User: What chemical problem does a nanobody face on this addiction module antidote protein from Sphingobium?
Target: MMTIELTRFDAAAYLTEAEDQADLLAEALATGDVHVITQAIGIVARAHGMTELAQETGIKRQQLYRVLGPEGNPTLGTMLKLLPALGLRMRIEAAA
Starting nanobody: QVQLQESGGGLVQAGGSLRLSCAASGTISSILLMGWYRQAPGKERELVAGILGKSIPIYADSVKSRFTISRDNAKNTVYLQMNSLKPEDTAVYYCAASDLRSNYIKYWGQGTQVTVSS

Co-folded model of the target and the binder:
């Protein structure tokens, strides 16, 4: 059996600056695609720390992995808990 | 399916510069990372630099001050400007991409040789 070697890449390991985290989320939000947005939040959450995020939000750690995983679609209520804990805020701007 | 088309590479003296290009085509809306890995003889492939999303640059520590990654989002093309090249930079350079759902590099270019002579 031939072994196929996979090269790991985890974006969370490289997103150490809050400004980069905010930029990734802003780019994802601009797509309007819930899967893109959810995965971007998941990356930022892992960069922050899932255990700490669970403690800060009151959301169980297993539930965080589920709602931010490949099949996740976090509610607006969940988003409103997550963003402040991540040190982020949401702004609404009028479209041009 | 994403296809990565590389160009650039070659032989250059130490202290010199090269610029690599990699264009992506296909179902590119899912790409998270687009960038470059390199592999020297007898060594594992290692990340060199990349763009996360549309604009966020990342670098290996060994190249931060010498290499610059950029992306032309209209062309879905990343560029690696390599300055102050050292013999230690000699390697095959691979364009690489990951998608949003995996912690692995999913797509690879064919590789281009960069040789830095002293």
């Amino acid at each position: 059996m031939m072994t196929i070697e996979l090269t790991r890449f985890d974006a969370a390991a490289y997103l150490t600056e809050a400004e980069d985290q905010a930029d990734l989320l802003a780019e994802a939000l601009a797509t309007g695609d819930v899967h893109v947005i959810t995965q971007a939040i998941g990356i930022v959450a892992r960069a922050h720390g899932m255990t700490e995020l669970a403690q800060e939000t009151g959301i169980k750690r297993q539930q965080l992995y589920r709602v931010l995983g490949p099949e996740g679609n976090p509610t607006l209520g969940t988003m409103l808990k997550l963003l402040p804990a991540l040190g982020l805020r949401m702004r609404i701007e009028a479209a041009a | 399916q994403v296809q990565l088309q590389e160009s650039g590479g070659g032989l250059v003296q130490a202290g010199g510069s090269l610029r690599l290009s990699c264009a992506a085509s296909g179902t590119i809306s899912s790409i998270l990372l687009m960038g470059w890995y390199r592999q020297a003889p007898g060594k594992e492939r290692e990340l060199v630099a990349g763009i996360l999303g549309k604009s966020i640059p990342i670098y290996a520590d060994s190249v931060k001050s010498r290499f610059t990654i950029s992306r032309d989002n209209a062309k879905n093309t990343v560029y690696l400007q390599m300055n102050s090249l050292k013999p230690e930079d000699t390697a095959v350079y691979y364009c690489a991409a990951s998608d949003l759902r995996s912690n692995y590099i999913k797509y690879w270019g064919q590789g281009t040789q960069v040789t830095v002579s002293s």

Advisor: It must cover a surface that mixes oily and charged groups. A target loop offers backbone hydrogen bonds and the ring of F9, while helices present Y14, L24, V36 and I43 alongside acidic D20, D23 and E27. Every structure and binding outcome here is a prediction from a modelled interface, not a measurement. Numbering runs sequentially along each chain, without an antibody scheme.

User: Should K54L in the binder weaken binding?

Advisor: No, predicted binding improves, making this the best design so far. In CDR2, both residues touch target E27 and hydrogen-bond to it through their backbone. Lysine forms no salt bridge there, so leucine may supply similar contact without a charge to desolvate.

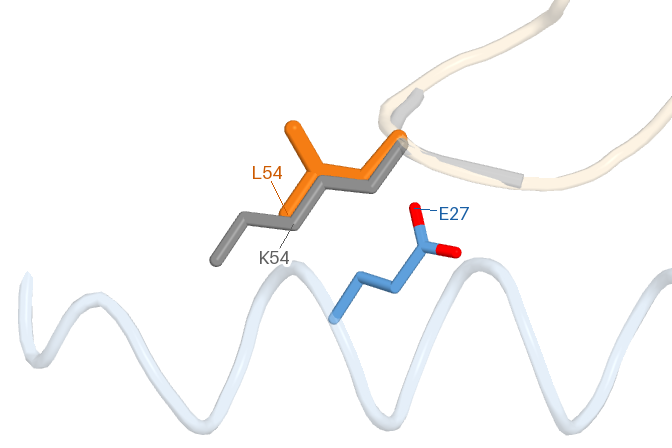
K54L beside target E27, with the old side chain gray, the new one orange and target residues blue. In every panel, a dashed line is a polar contact in that particular model; the text counts only contacts that most of the models share.

User: I only want gains. Does L54G qualify?

Advisor: It doesn't; predicted binding drops, so L54 stays. Glycine keeps the backbone bond to target E27 but has no side chain to rest against it, suggesting that this contact matters too.

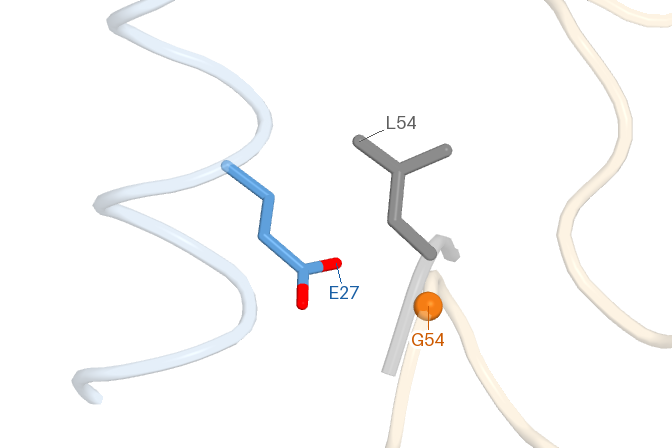
L54G beside target E27.

User: What is S30R/L100Y likely to do?

Advisor: Likely enhance binding, by prediction, and both mutations carry forward. In CDR1, S30 has no steady contact, whereas arginine makes a salt bridge to target D33 and meets H35 and V36. In CDR3, tyrosine keeps leucine's contacts with target V36 and Q39 and adds L24, A40 and I43. Either mutation could account for the gain.

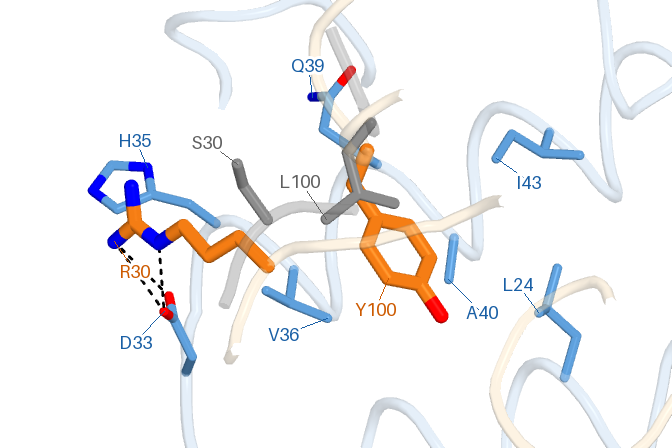
S30R/L100Y with target L24, D33, H35, V36, Q39, A40 and I43.

User: Would L33F/L52I/R101F loosen the grip?

Advisor: No, the modelled grip tightens, and this becomes the best design so far. Binder F33 meets target F9, as leucine does. I52 keeps target F9 and A11 while trading L15 for Y14. R101 only grazes target Q39, but phenylalanine lies against H35, V36 and Q39. Better nonpolar packing is plausible, though the credit cannot be divided.

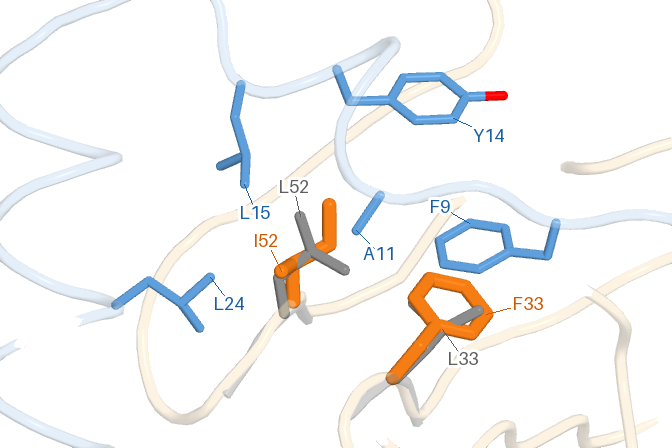
L33F and L52I with target F9, A11, Y14, L15 and L24.

User: Should I52P/S55N/Y100M bind worse than the best design so far?

Advisor: Yes, far worse in the prediction, so it is dropped. Proline exchanges target F9, A11 and Y14 for L15 alone, asparagine loses serine's hydrogen bond to target E27, and methionine misses target L24 and I43. Binder L32 also loses target A11 and I43, so the damage is widespread.

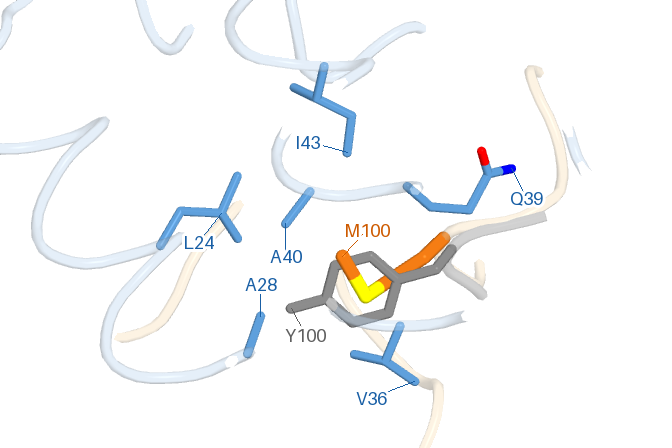
Y100M with target L24, V36, Q39, A40 and I43.

User: Does I52V/F101I/Y104A count as an improvement?

Advisor: No, computed binding falls, and it is set aside. The shorter valine touches target L15 instead of F9, A11 and Y14. I101 loses target V36 and merely brushes H35, Q39 and P70, while A104 retains tyrosine's contact with target L6. The first two mutations look more suspect, but neither is isolated.

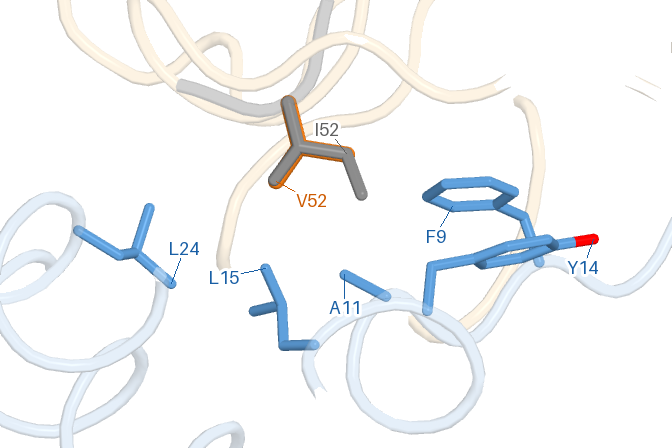
I52V with target F9, A11, Y14 and L15.

User: What should I expect from F101W/N103H?

Advisor: Little predicted change, so neither is adopted. Tryptophan keeps target H35 and Q39 and swaps V36 for P70. Histidine preserves the hydrogen bond to target F9, which joins two backbones and needs no particular side chain.

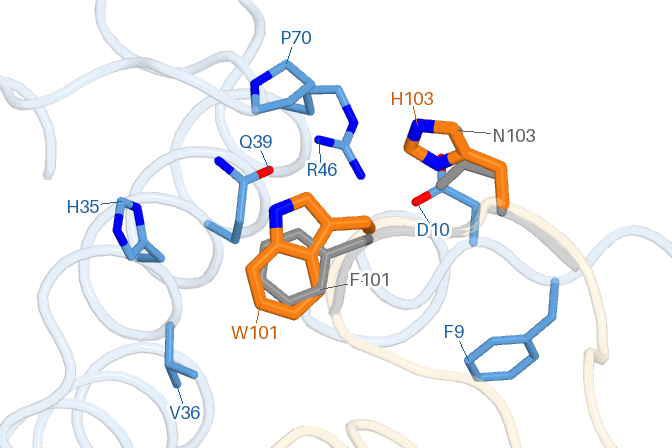
F101W/N103H with target F9, H35, V36, Q39 and P70.

User: Would F33Y cost any grip?

Advisor: The modelled grip stays about the same, and F33 remains. Both rings meet target F9, and the added hydroxyl finds no hydrogen-bond partner on the target. Binder framework residue L47 shifts from target Y14 to F9.

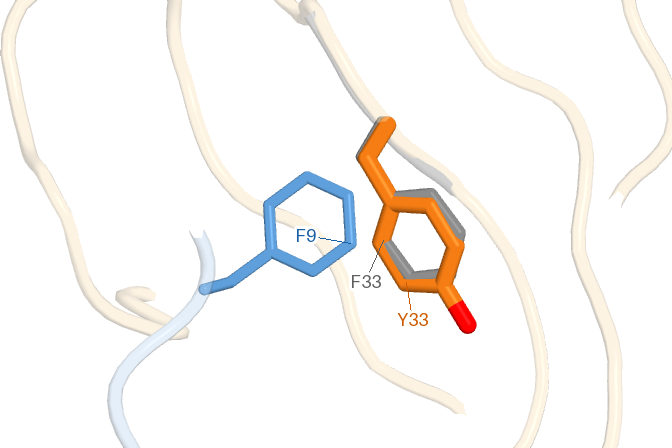
F33Y beside target F9.

User: Is I52K expected to bind worse?

Advisor: Yes, far worse by prediction, so I52 stays. Lysine hydrogen-bonds to the backbone of target Y14 and touches Y14 and L15, but gives up F9 and A11. Binder Y100 also loses target L24. One new hydrogen bond probably cannot repay lost packing and a charge placed in an oily patch.

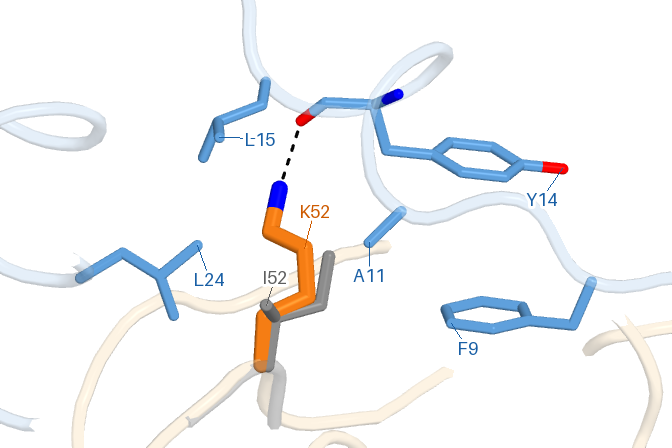
I52K with target F9, A11, Y14 and L15.

User: Does Y104W earn a place?

Advisor: It doesn't; predicted binding is flat. Tryptophan meets target L6 just as tyrosine does, and even alanine keeps that contact, so extra bulk seems to offer little.

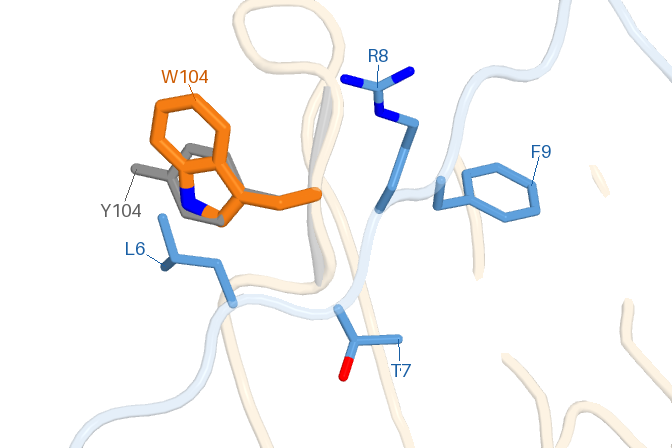
Y104W with target L6, T7, R8 and F9.

User: What is the likely effect of S55F/F101V?

Advisor: Weaker predicted binding, so both are left behind. F55 leans against target E27 but cannot replace serine's hydrogen bond. V101 keeps target Q39 and loses H35 and V36. Either loss could contribute.

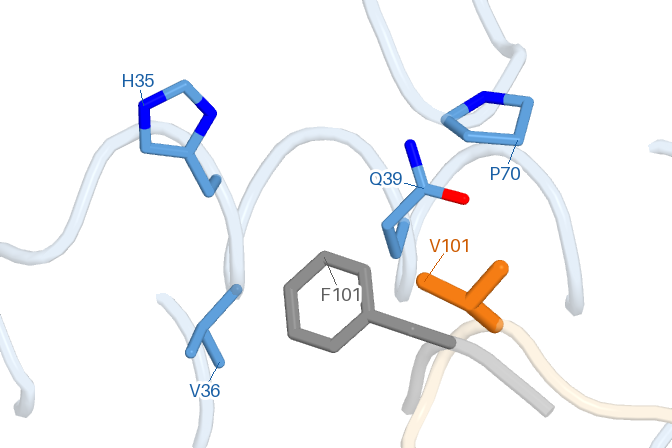
F101V with target H35, V36 and Q39.

User: Would S98V loosen the hold?

Advisor: No, the computed hold is about the same, and S98 stays. Valine turns a glancing CDR3 contact with target F9 into a fuller one. The contacts don't explain why that brings no gain.

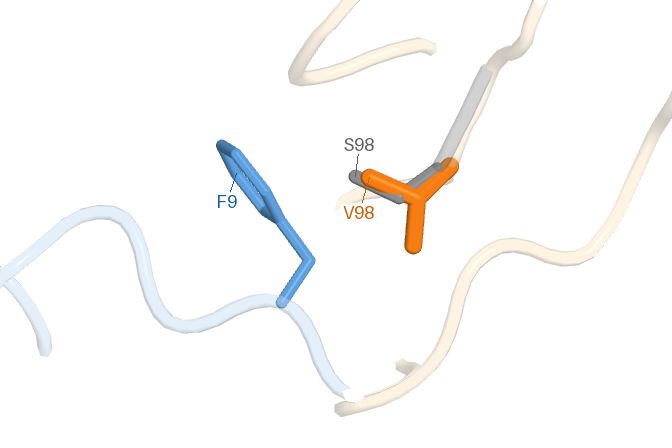
S98V beside target F9.

User: Should R30G/N103D weaken binding?

Advisor: No, it is predicted to roughly match the best design so far, which stands. Glycine gives up the salt bridge to target D33 and the contact with V36. Aspartate gains a salt bridge to target R8 while keeping the backbone bond to F9. These changes may cancel, or both bridges may be worth little.

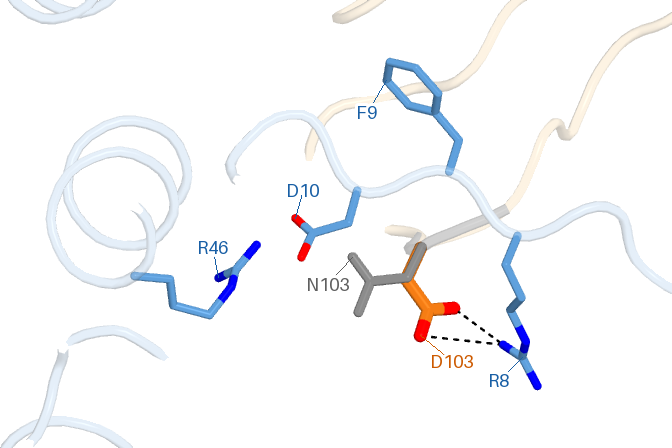
N103D with target R8, F9 and D10.

User: Does G53K/L54F/I58L qualify as a gain?

Advisor: No, predicted binding falls sharply, and it is discarded. K53 touches target E27, which glycine only skims, but forms no salt bridge. F54 keeps the E27 contacts, and L58 still meets target F9 and Y14. However, binder I52 loses F9 and Y14, and binder L32 loses target I43. Together, the mutations may displace CDR2 from its seat.

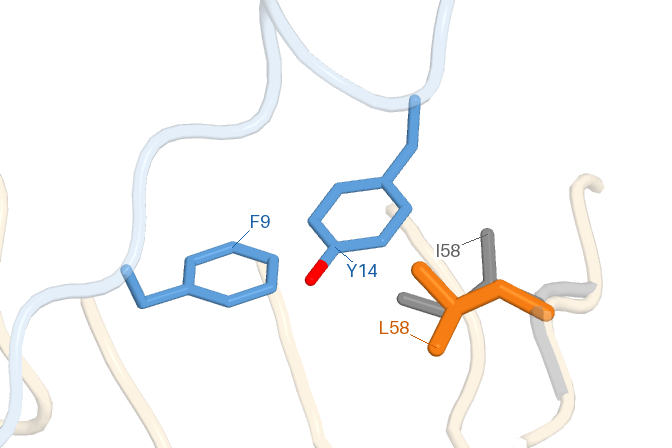
I58L with target F9 and Y14.

User: What is F101N likely to do?

Advisor: Very little in the prediction, and F101 is retained. Asparagine keeps target H35 but loses V36 and Q39, while binder R30 picks up H35. The ring therefore looks dispensable, which cautions against blaming position 101 for the earlier declines with isoleucine and valine.

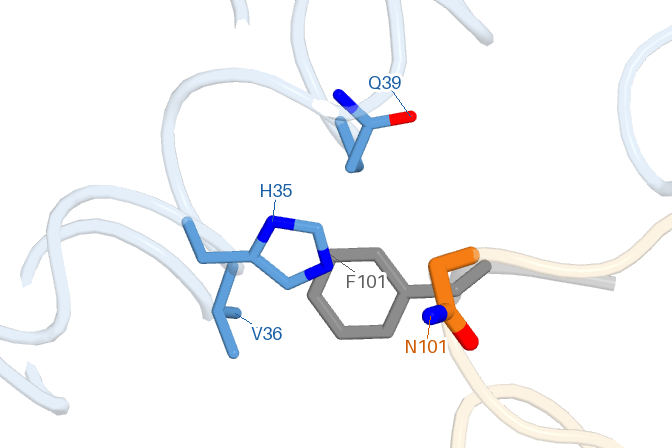
F101N with target H35, V36 and Q39.

User: Would S55I/Y100D lose grip?

Advisor: Yes, the modelled grip loosens greatly, so it is rejected. I55 trades the hydrogen bond to target E27 for contact with D23. D100 scarcely reaches target Q39 and abandons L24, V36, A40 and I43. A short, charged side chain probably suits that oily surface poorly, though both mutations may share the blame.

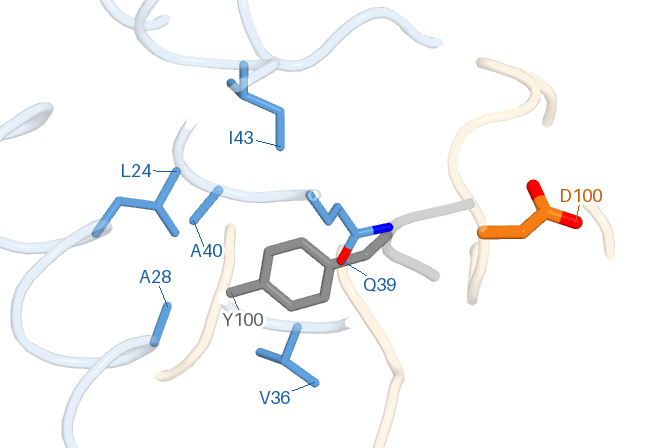
Y100D with target L24, V36, Q39, A40 and I43.

User: Which design is best overall?

Advisor: The one carrying S30R/L33F/L52I/K54L/L100Y/R101F. It is predicted to bind far better than the start, with a confidently modelled interface.
Final nanobody: QVQLQESGGGLVQAGGSLRLSCAASGTISRILFMGWYRQAPGKERELVAGIIGLSIPIYADSVKSRFTISRDNAKNTVYLQMNSLKPEDTAVYYCAASDYFSNYIKYWGQGTQVTVSS

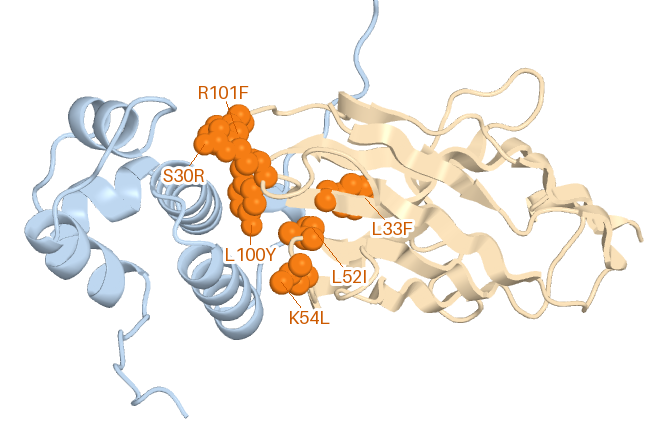
The final complex, with the target pale blue, the binder pale orange and side chains that differ from the start as orange spheres.

User: So what does this target want from a binder?

Advisor: The predictions favor nonpolar coverage of two patches. Around target F9, A11 and Y14, they favor isoleucine at binder position 52, supported by L32, I58 and an aromatic ring at 33. Across target L24, V36, A40 and I43, they favor tyrosine at binder position 100, although it never changes alone.

At target E27, they favor binder L54 over lysine or glycine, along with the hydrogen bond from S55. Every design replacing that serine fares worse, though always with other mutations present. Binder N103 and I105 secure the target loop through backbone bonds to F9 and T7. Binder positions 30, 98, 101, 103 and 104 appear more tolerant.

The predictions argue most clearly against lysine at binder position 52 and glycine at 54. Less certainly, they disfavor proline or valine at 52, methionine or aspartate at 100, and combined CDR2 changes that pull I52 away from target F9 and Y14.